# Editing an antibody Fv against a Methylobacterium DUF6894 domain-containing protein

Target sequence: MPRYFFDIHDGEFLQDKDGLELANLSAARAEARRALTGLIGCCDEAKDAAHVRVDVRCEGGQRLLAATLLLVVEDIQAASLP

Starting Fv, numbered sequentially along each chain: VH: QVQLVQSGAEVKKPGSSVKVSCKASGYTFSYYFINWVRQAPGQGLEWIGQINLLSGIPNYNAKFQGRVTITVDKSTTTAYMELSSLRSEDTAVYFCAGVPFPRRGFYLYYWGQGTTVTVSS VL: DIQMTQSPSSLSASVGDRVTITCKASQDIDDDLAWYQQKPGKAPKFLIYYASSRQWGVPDRFSGSGSGTDFTLTISSLQPEDFATYFCQQALELPLTFGQGTKLEIK

Predicted structure:
């Protein structure tokens, strides 16, 4: 089975040295989506914004896709609405 | 690469407590689970519990519920397992094992070197 | 809790032999099964996940198969460094549970 590598950008860069042996790119896409949803900050952090990107690479080093998750929390005041 | 470095061996008396540390390096504290597994001399592997490093929420094996506390210090990227009311049956090597980032299932990708805890009178 | 049963509990073999170790789950776990190798005095080493996927750096002679309740680990040509104890683990749900282990010894 092909091996895919999942590099993470979340303020820091974490290069995936091991990768995952997966059947195809569709499976790698699914794994990238799981990684994004699990990497979003927990309720314990008082952050109004989070940005996480996962780059999927093949064994030859070529990037095949990137998935990005953005979380933004904004205060809304009635006076600031039209 | 992820490295898990555990605290040193402990000799304890029955009825006391032990706290084992597991320091993670090579990734941010928010991305990994840390599991705790023990192995009594000549025996198999027994899962004690885990902690989500992102949320700080632990899950324990019911066998140890009430005696075990698993915590995390995000500032030092260190997980802790504390086992209280020690008995001779708790004599074992205690391992931490980590998950590099959220993935399907509960797999133990990287293991610490183990911490020997001996409980004797 | 899901019980994991390995067989055999011990096995003697020679370098170059083909070795098969089996693992049975007490209920359907799909392909959420792991295999670990442990040498005396060392931590377990992660070998196989998703029943058949090899961890990075694991030699091709190690292969896993199965789904549902019945799983196998095969070493196609045993090497001197392969003499160890092997554990299966269900990875579907908490609490995590392990097989009792299979000790592979040199004949």
């Amino acid at each position: 089975m092909p091996r895919y590598f999942f590099d993470i950008h979340d303020g820091e860069f974490l290069q995936d040295k091991d990768g995952l042996e997966l059947a195809n790119l569709s499976a790698a896409r699914a794994e990238a989506r799981r990684a994004l949803t699990g990497l979003i900050g927990c309720c314990d952090e008082a952050k109004d914004a989070a940005h996480v990107r996962v780059d999927v690479r093949c064994e030859g080093g070529q990037r095949l896709l990137a998935a990005t998750l953005l979380l933004v929390v904004e205060d809304i005041q009635a006076a600031s609405l039209p | 690469q992820v490295q898990l470095v555990q605290s040193g061996a402990e000799v304890k008396k029955p009825g006391s407590s032990v706290k084992v540390s597991c320091k993670a390096s090579g990734y941010t504290f928010s991305y990994y689970f840390i599991n705790w597994v023990r192995q009594a001399p000549g025996q198999g592997l027994e899962w004690i519990g885990q902690i989500n490093l992102l949320s700080g929420i632990p899950n324990y094996n019911a066998k140890f519920q009430g005696r075990v506390t698993i915590t995390v210090d995000k500032s030092t990227t260190t997980a802790y397992m504390e086992l209280s009311s020690l008995r001779s049956e708790d004599t074992a090597v205690y391992f931490c094992a980590g998950v590099p980032f959220p993935r399907r299932g509960f797999y133990l990708y990287y293991w610490g070197q183990g911490t020997t805890v001996t409980v004797s009178s | 809790d899901i019980q994991m049963t390995q067989s055999p509990s011990s096995l003697s073999a020679s370098v170059g032999d083909r070795v098969t170790i089996t693992c049975k789950a007490s209920q359907d776990i799909d392909d959420d099964l792991a295999w670990y190798q442990q040498k005396p005095g060392k931590a377990p080493k992660f070998l196989i996940y998703y029943a058949s996927s090899r961890q990075w750096g694991v030699p091709d002679r190690f292969s896993g198969s199965g789904s549902g309740t019945d799983f196998t680990l095969t070493i196609s040509s045993l090497q001197p460094e392969d003499f160890a104890t092997y554990f299966c683990q269900q990875a579907l749900e908490l609490p995590l549970t392990f097989g009792q282990g299979t000790k592979l010894e040199i004949k």

All structures and binding outcomes here are computed predictions, not measurements.

## VH Y31F/F101Y and VL W56K

This mutant is probably a poorer predicted binder than the starting Fv, which remains the baseline. The edits remove a hydroxyl in CDR-H1, add one in CDR-H3 and exchange an aromatic ring for a positive charge in CDR-L2. Neither design docks convincingly, so contacts cannot explain the difference.

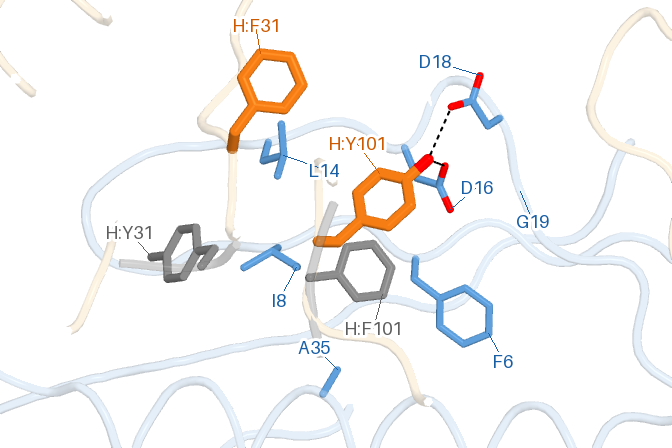
VH Y31F/F101Y with target F6, I8, L14 and D16, showing old side chains in gray, new ones in orange and target residues in blue. These views use one predicted model apiece and draw its polar contacts as dashes; the description keeps to bonds found in a majority of the models.

## VH R104P

The edit brings a predicted loss. Proline removes a charge and restricts the CDR-H3 backbone, but the binding mode is uncertain with either residue.

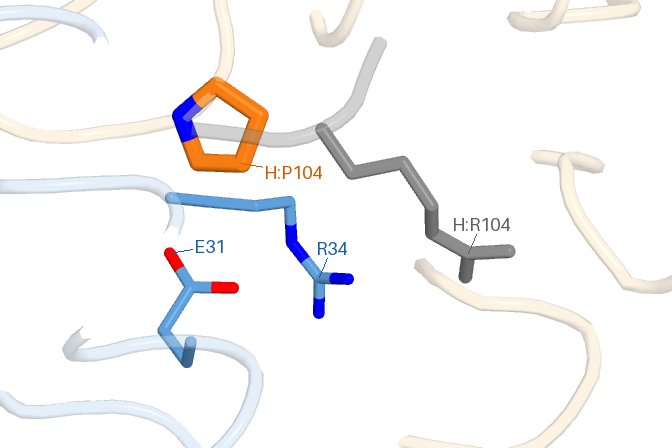
VH R104P with target E31 and R34.

## VH S55A/R103S and VL Y49W

The modelled interface deteriorates. CDR-H2 loses a hydroxyl, CDR-H3 loses a long cationic side chain and the VL framework gains a larger ring. Without a reliable pose, the cause is unknown.

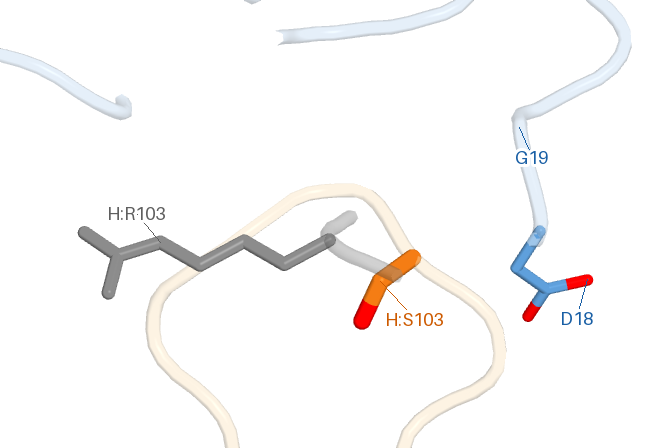
VH R103S with target D18 and G19, the old binder overlaid on the new pose.

## VH F29S/S30T/L54F

This mutant is a poorer predicted binder. CDR-H1 gives up a phenyl ring and gains a methyl group, while CDR-H2 gains a ring. Position 29 often supports the fold of CDR-H1, so serine may loosen it, although no dependable complex emerges to test the idea.

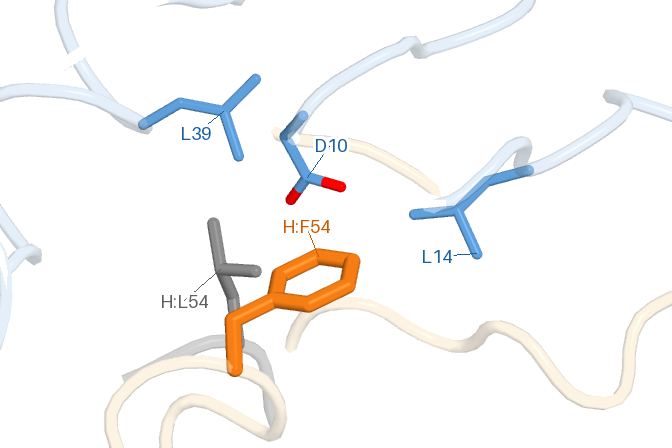
VH L54F with target D10, L14 and L39, the old binder overlaid on the new pose.

## VH Y31L/R103W and VL R54T

The result is a predicted loss. The edits make a CDR-H1 side chain aliphatic and remove positive charges from CDR-H3 and CDR-L2. Losing two arginines may be unfavorable against an acidic target, but the docking remains unresolved.

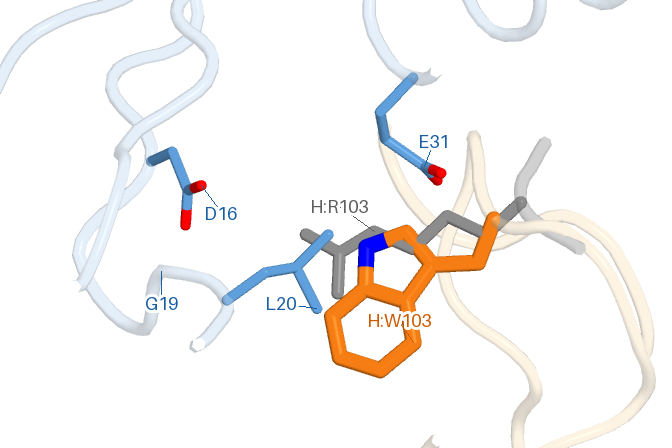
VH R103W with target D16, G19, L20 and E31.

## VH Y31E

The modelled interface deteriorates with this single edit. A carboxylate in CDR-H1 could repel the target's acidic residues, though no trustworthy pose shows it doing so.

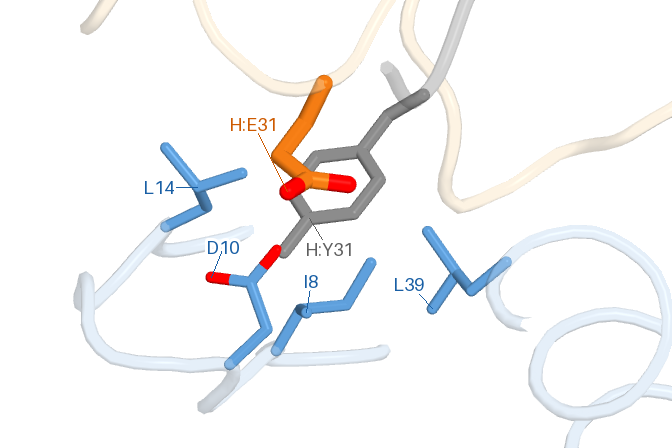
VH Y31E with target I8, D10, L14 and L39.

## VH G105L

This edit gives a predicted gain, and the mutant becomes the baseline. The Fv now adopts a credible pose, yet VH L105 makes no persistent contact with the target. The benefit may be indirect: leucine allows fewer backbone conformations than glycine and could help organize CDR-H3.

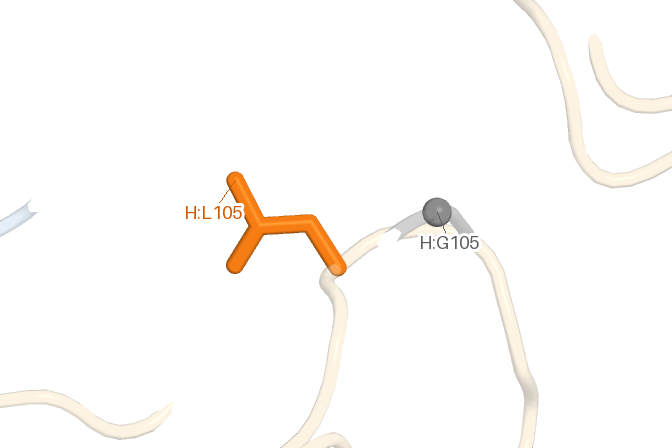
VH G105L, the old binder overlaid on the new pose, with no target residue near enough to draw.

## VH T28L

The modelled interface is essentially unchanged, and the baseline stays. VH T28 in CDR-H1 only grazes target E12, and leucine finds no lasting partner. So marginal a contact seems to matter little.

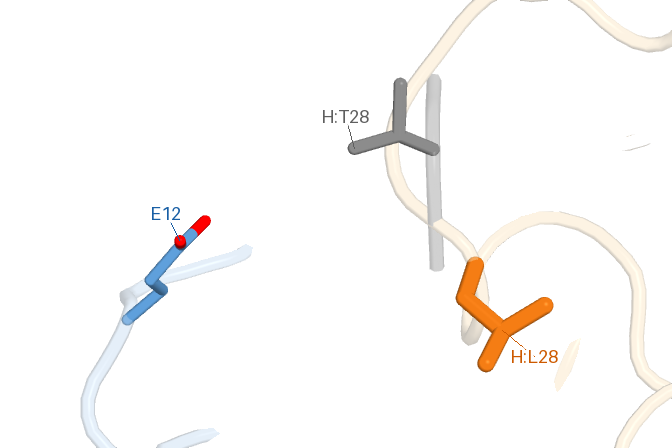
VH T28L with target E12.

## VH S30T/P102Y/R104P

The mutant is a much better predicted binder and replaces the baseline. In CDR-H3, VH P102 lies against target F6, I8 and A35. The tyrosine instead packs against target I8, L14 and L39, and its backbone hydrogen-bonds to target R34. A large ring plausibly suits this hydrophobic patch, and unlike proline, tyrosine has a backbone NH.

VH R104 forms a salt bridge with target E31 but also presses against the like-charged target R34. Proline gives up both the attraction and the possible repulsion, and rests on target L20 and E31. Position 30 in CDR-H1 has no stable contact before or after.

The surroundings shift too. VH Y31 gains a hydrogen bond to target D10, VH F33 packs on target C42, and VH N52 hydrogen-bonds to that cysteine's backbone. Meanwhile VH L54 leaves target C42, and VH F101 leaves target I8 and A35. No single edit can take the credit. R104P alone gives a predicted loss in the starting Fv, so its value may depend on its neighbors.

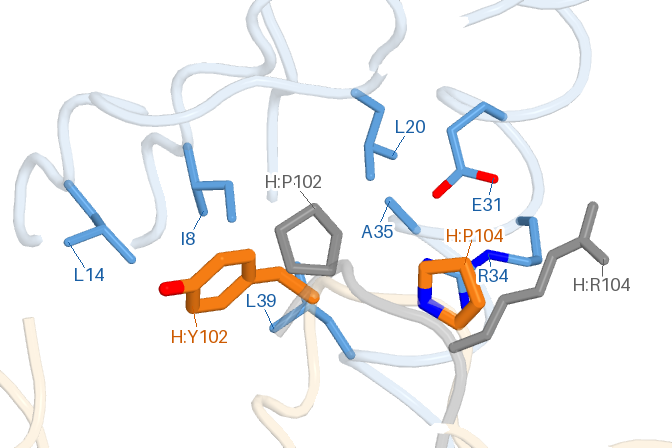
VH P102Y/R104P with target I8, L14, L20, E31, R34 and L39.

## VH T28L/S55N and VL Q55P

This combination is a predicted loss. VH L28 now packs on target L14, whereas threonine only brushes target E12. In CDR-H2, VH N55 adds a faint contact with target C42 to serine's faint one with target D44. In CDR-L2, VL P55 keeps a light touch on target R3 but loses glutamine's on target D18.

Two hydrogen bonds disappear elsewhere, from VH Y31 to target D10 and from VH R103 to the backbone of target G19. The added packing apparently does not make up for them.

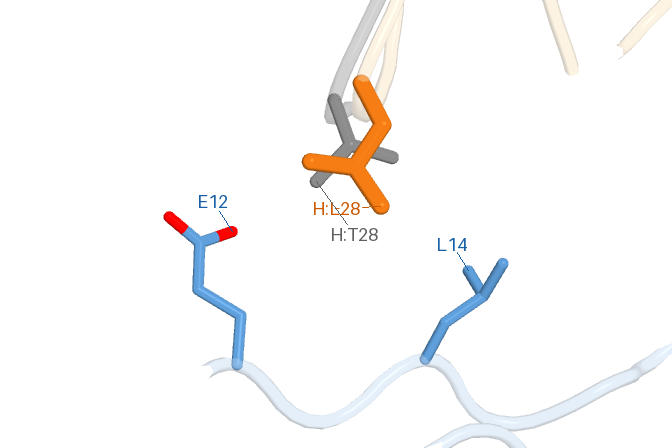
VH T28L with target E12 and L14.

## VH Y27V/Y102N and VL S53H

The modelled interface deteriorates sharply, and the Fv no longer docks reliably. In the baseline, VH Y27 of CDR-H1 packs on target L14, and VH Y102 covers target I8, L14 and L39. VL S53 of CDR-L2 sits against target E21 and hydrogen-bonds to its backbone. Valine and asparagine probably cannot cover the same hydrophobic surface, and histidine may be too bulky for serine's place, but these effects cannot be separated.

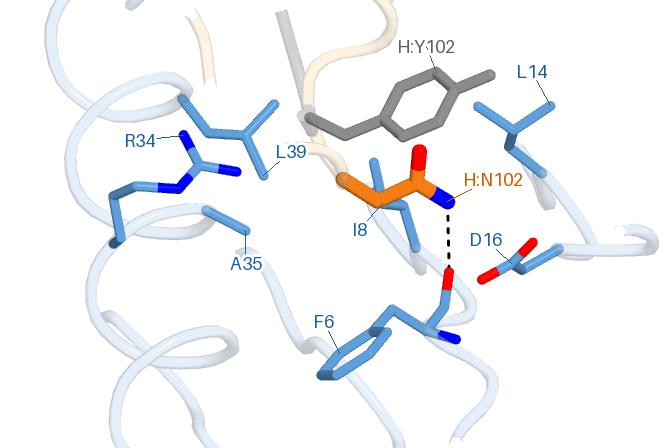
VH Y102N with target I8, L14, R34 and L39.

## VH S55Y/R103Q and VL Y49N

This mutant is a far poorer predicted binder, with no well-defined pose. In the baseline, VH R103 forms a salt bridge with target D16, hydrogen-bonds to the backbone of target G19, packs on target L20 and bonds to target R34 through its own backbone. Glutamine is shorter and cannot form the salt bridge.

VL Y49 also packs on target L20 and hydrogen-bonds to the backbone of target E21, a reach that asparagine lacks. VH S55 has only slight contact with target D44. Disturbing two partners of target L20 together is a plausible cause.

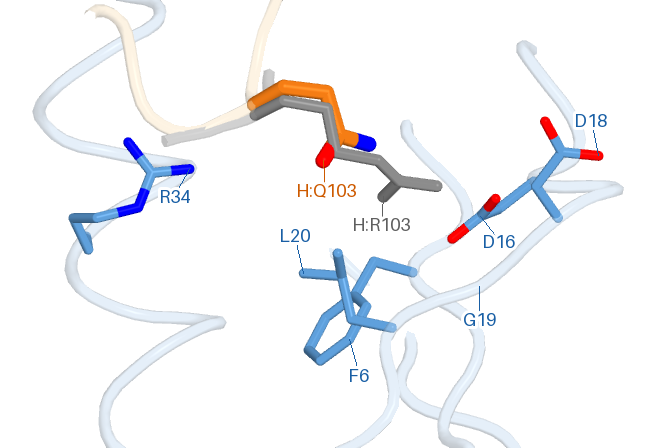
VH R103Q with target D16, G19, L20 and R34, the mutant overlaid on the earlier design's pose.

## VH Y31R/I57K/V99T

The modelled interface improves, and this mutant becomes the baseline. VH Y31 hydrogen-bonds to target D10 and packs on target C43, whereas arginine forms salt bridges with both target D10 and E12. VH K57 in CDR-H2 only skims target D44, as isoleucine does, and position 99 in CDR-H3 has no consistent contact in either form. Elsewhere, VH S55 settles against target D44, and VH Y102 loses its backbone bond to target R34.

Charge pairing is the likeliest explanation, although Y31R is not tested alone. It fits the predicted loss with glutamate at VH position 31, and neither phenylalanine nor leucine could supply such bonds.

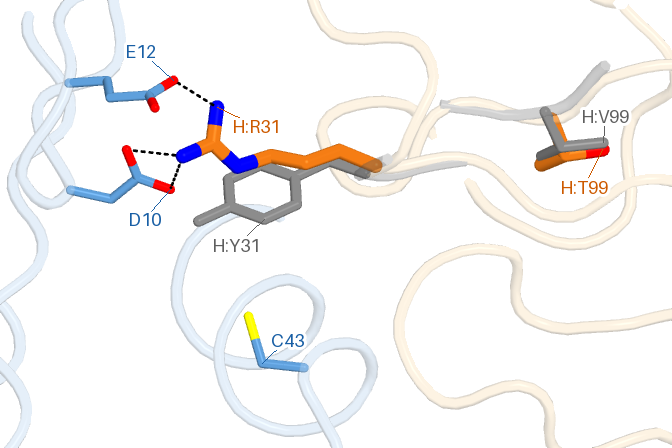
VH Y31R/V99T with target D10, E12 and C43.

## VH Y110P

The edit causes a large predicted loss. VH Y110, at the base of CDR-H3, makes only glancing contact with target D18, and proline makes no steady contact. That difference hardly explains the outcome. Proline may instead distort the backbone supporting the loop.

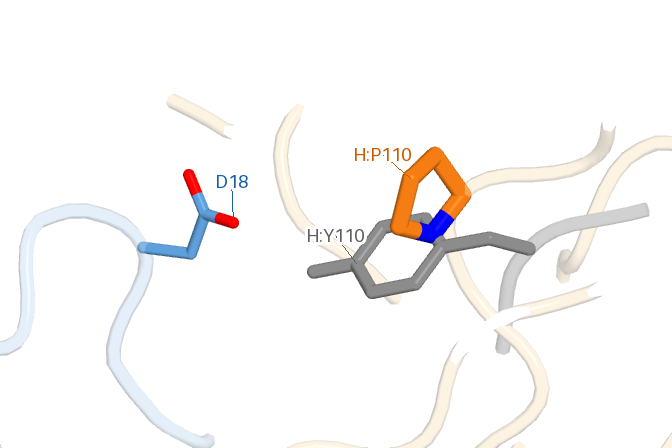
VH Y110P with target D18.

## VH F101H/R103W/P104S

The modelled interface deteriorates severely, and the pose becomes uncertain. All three edits fall in CDR-H3. Histidine is more polar than the phenylalanine that packs on target C42, tryptophan cannot reproduce arginine's salt bridge to target D16, and serine removes the rigid ring lying on target L20 and E31. Any of these may contribute.

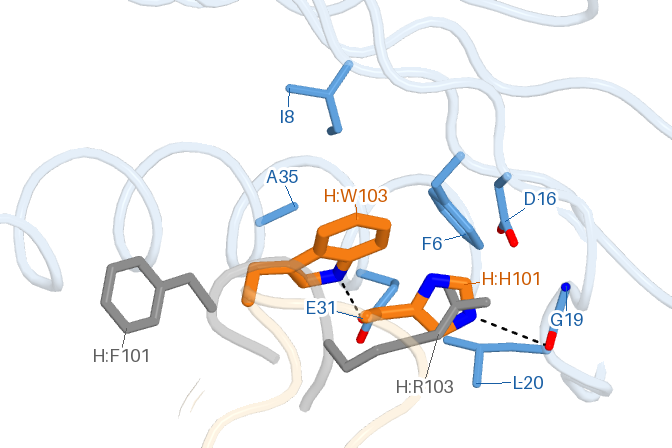
VH F101H/R103W with target F6, I8, D16, G19 and L20.

## What the target wants from a binder

The best design carries VH S30T/Y31R/I57K/V99T/P102Y/R104P/G105L with an unchanged VL. It is a far better predicted binder than the starting Fv and has a confidently modelled interface.

Its sequence: VH: QVQLVQSGAEVKKPGSSVKVSCKASGYTFTRYFINWVRQAPGQGLEWIGQINLLSGKPNYNAKFQGRVTITVDKSTTTAYMELSSLRSEDTAVYFCAGTPFYRPLFYLYYWGQGTTVTVSS VL: DIQMTQSPSSLSASVGDRVTITCKASQDIDDDLAWYQQKPGKAPKFLIYYASSRQWGVPDRFSGSGSGTDFTLTISSLQPEDFATYFCQQALELPLTFGQGTKLEIK

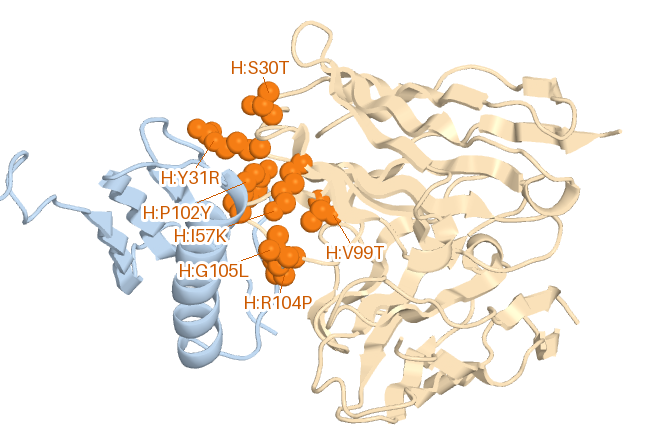
The whole final complex, with the target in pale blue, the binder in pale orange and side chains that differ from the start as orange spheres.

The predictions favor an interface centered on CDR-H3, with an aromatic ring at VH 102 for target I8, L14 and L39, arginine at VH 103 for target D16 and G19, and, in this setting, proline at VH 104 against target L20 and E31. Hydrophobic VH F33, F101 and L105 gather on target C42 in the final model, with VH N52 bonding to its backbone and VH L54 on target C43. A long cationic side chain at VH 31 suits target D10 and E12.

The favored VL keeps Y49 and Y50 against target L20 and L22, with Y50 also hydrogen-bonding to target E31. Small, polar VL S53 and cationic VL R54 hold target E21, while VL W56 packs on target R3 and D18.

The predictions disfavor glutamate at VH 31 and proline at VH 110. Every mutant that replaces VH R103, VH Y102 or VL Y49 is also a predicted loss, although each carries other edits as well.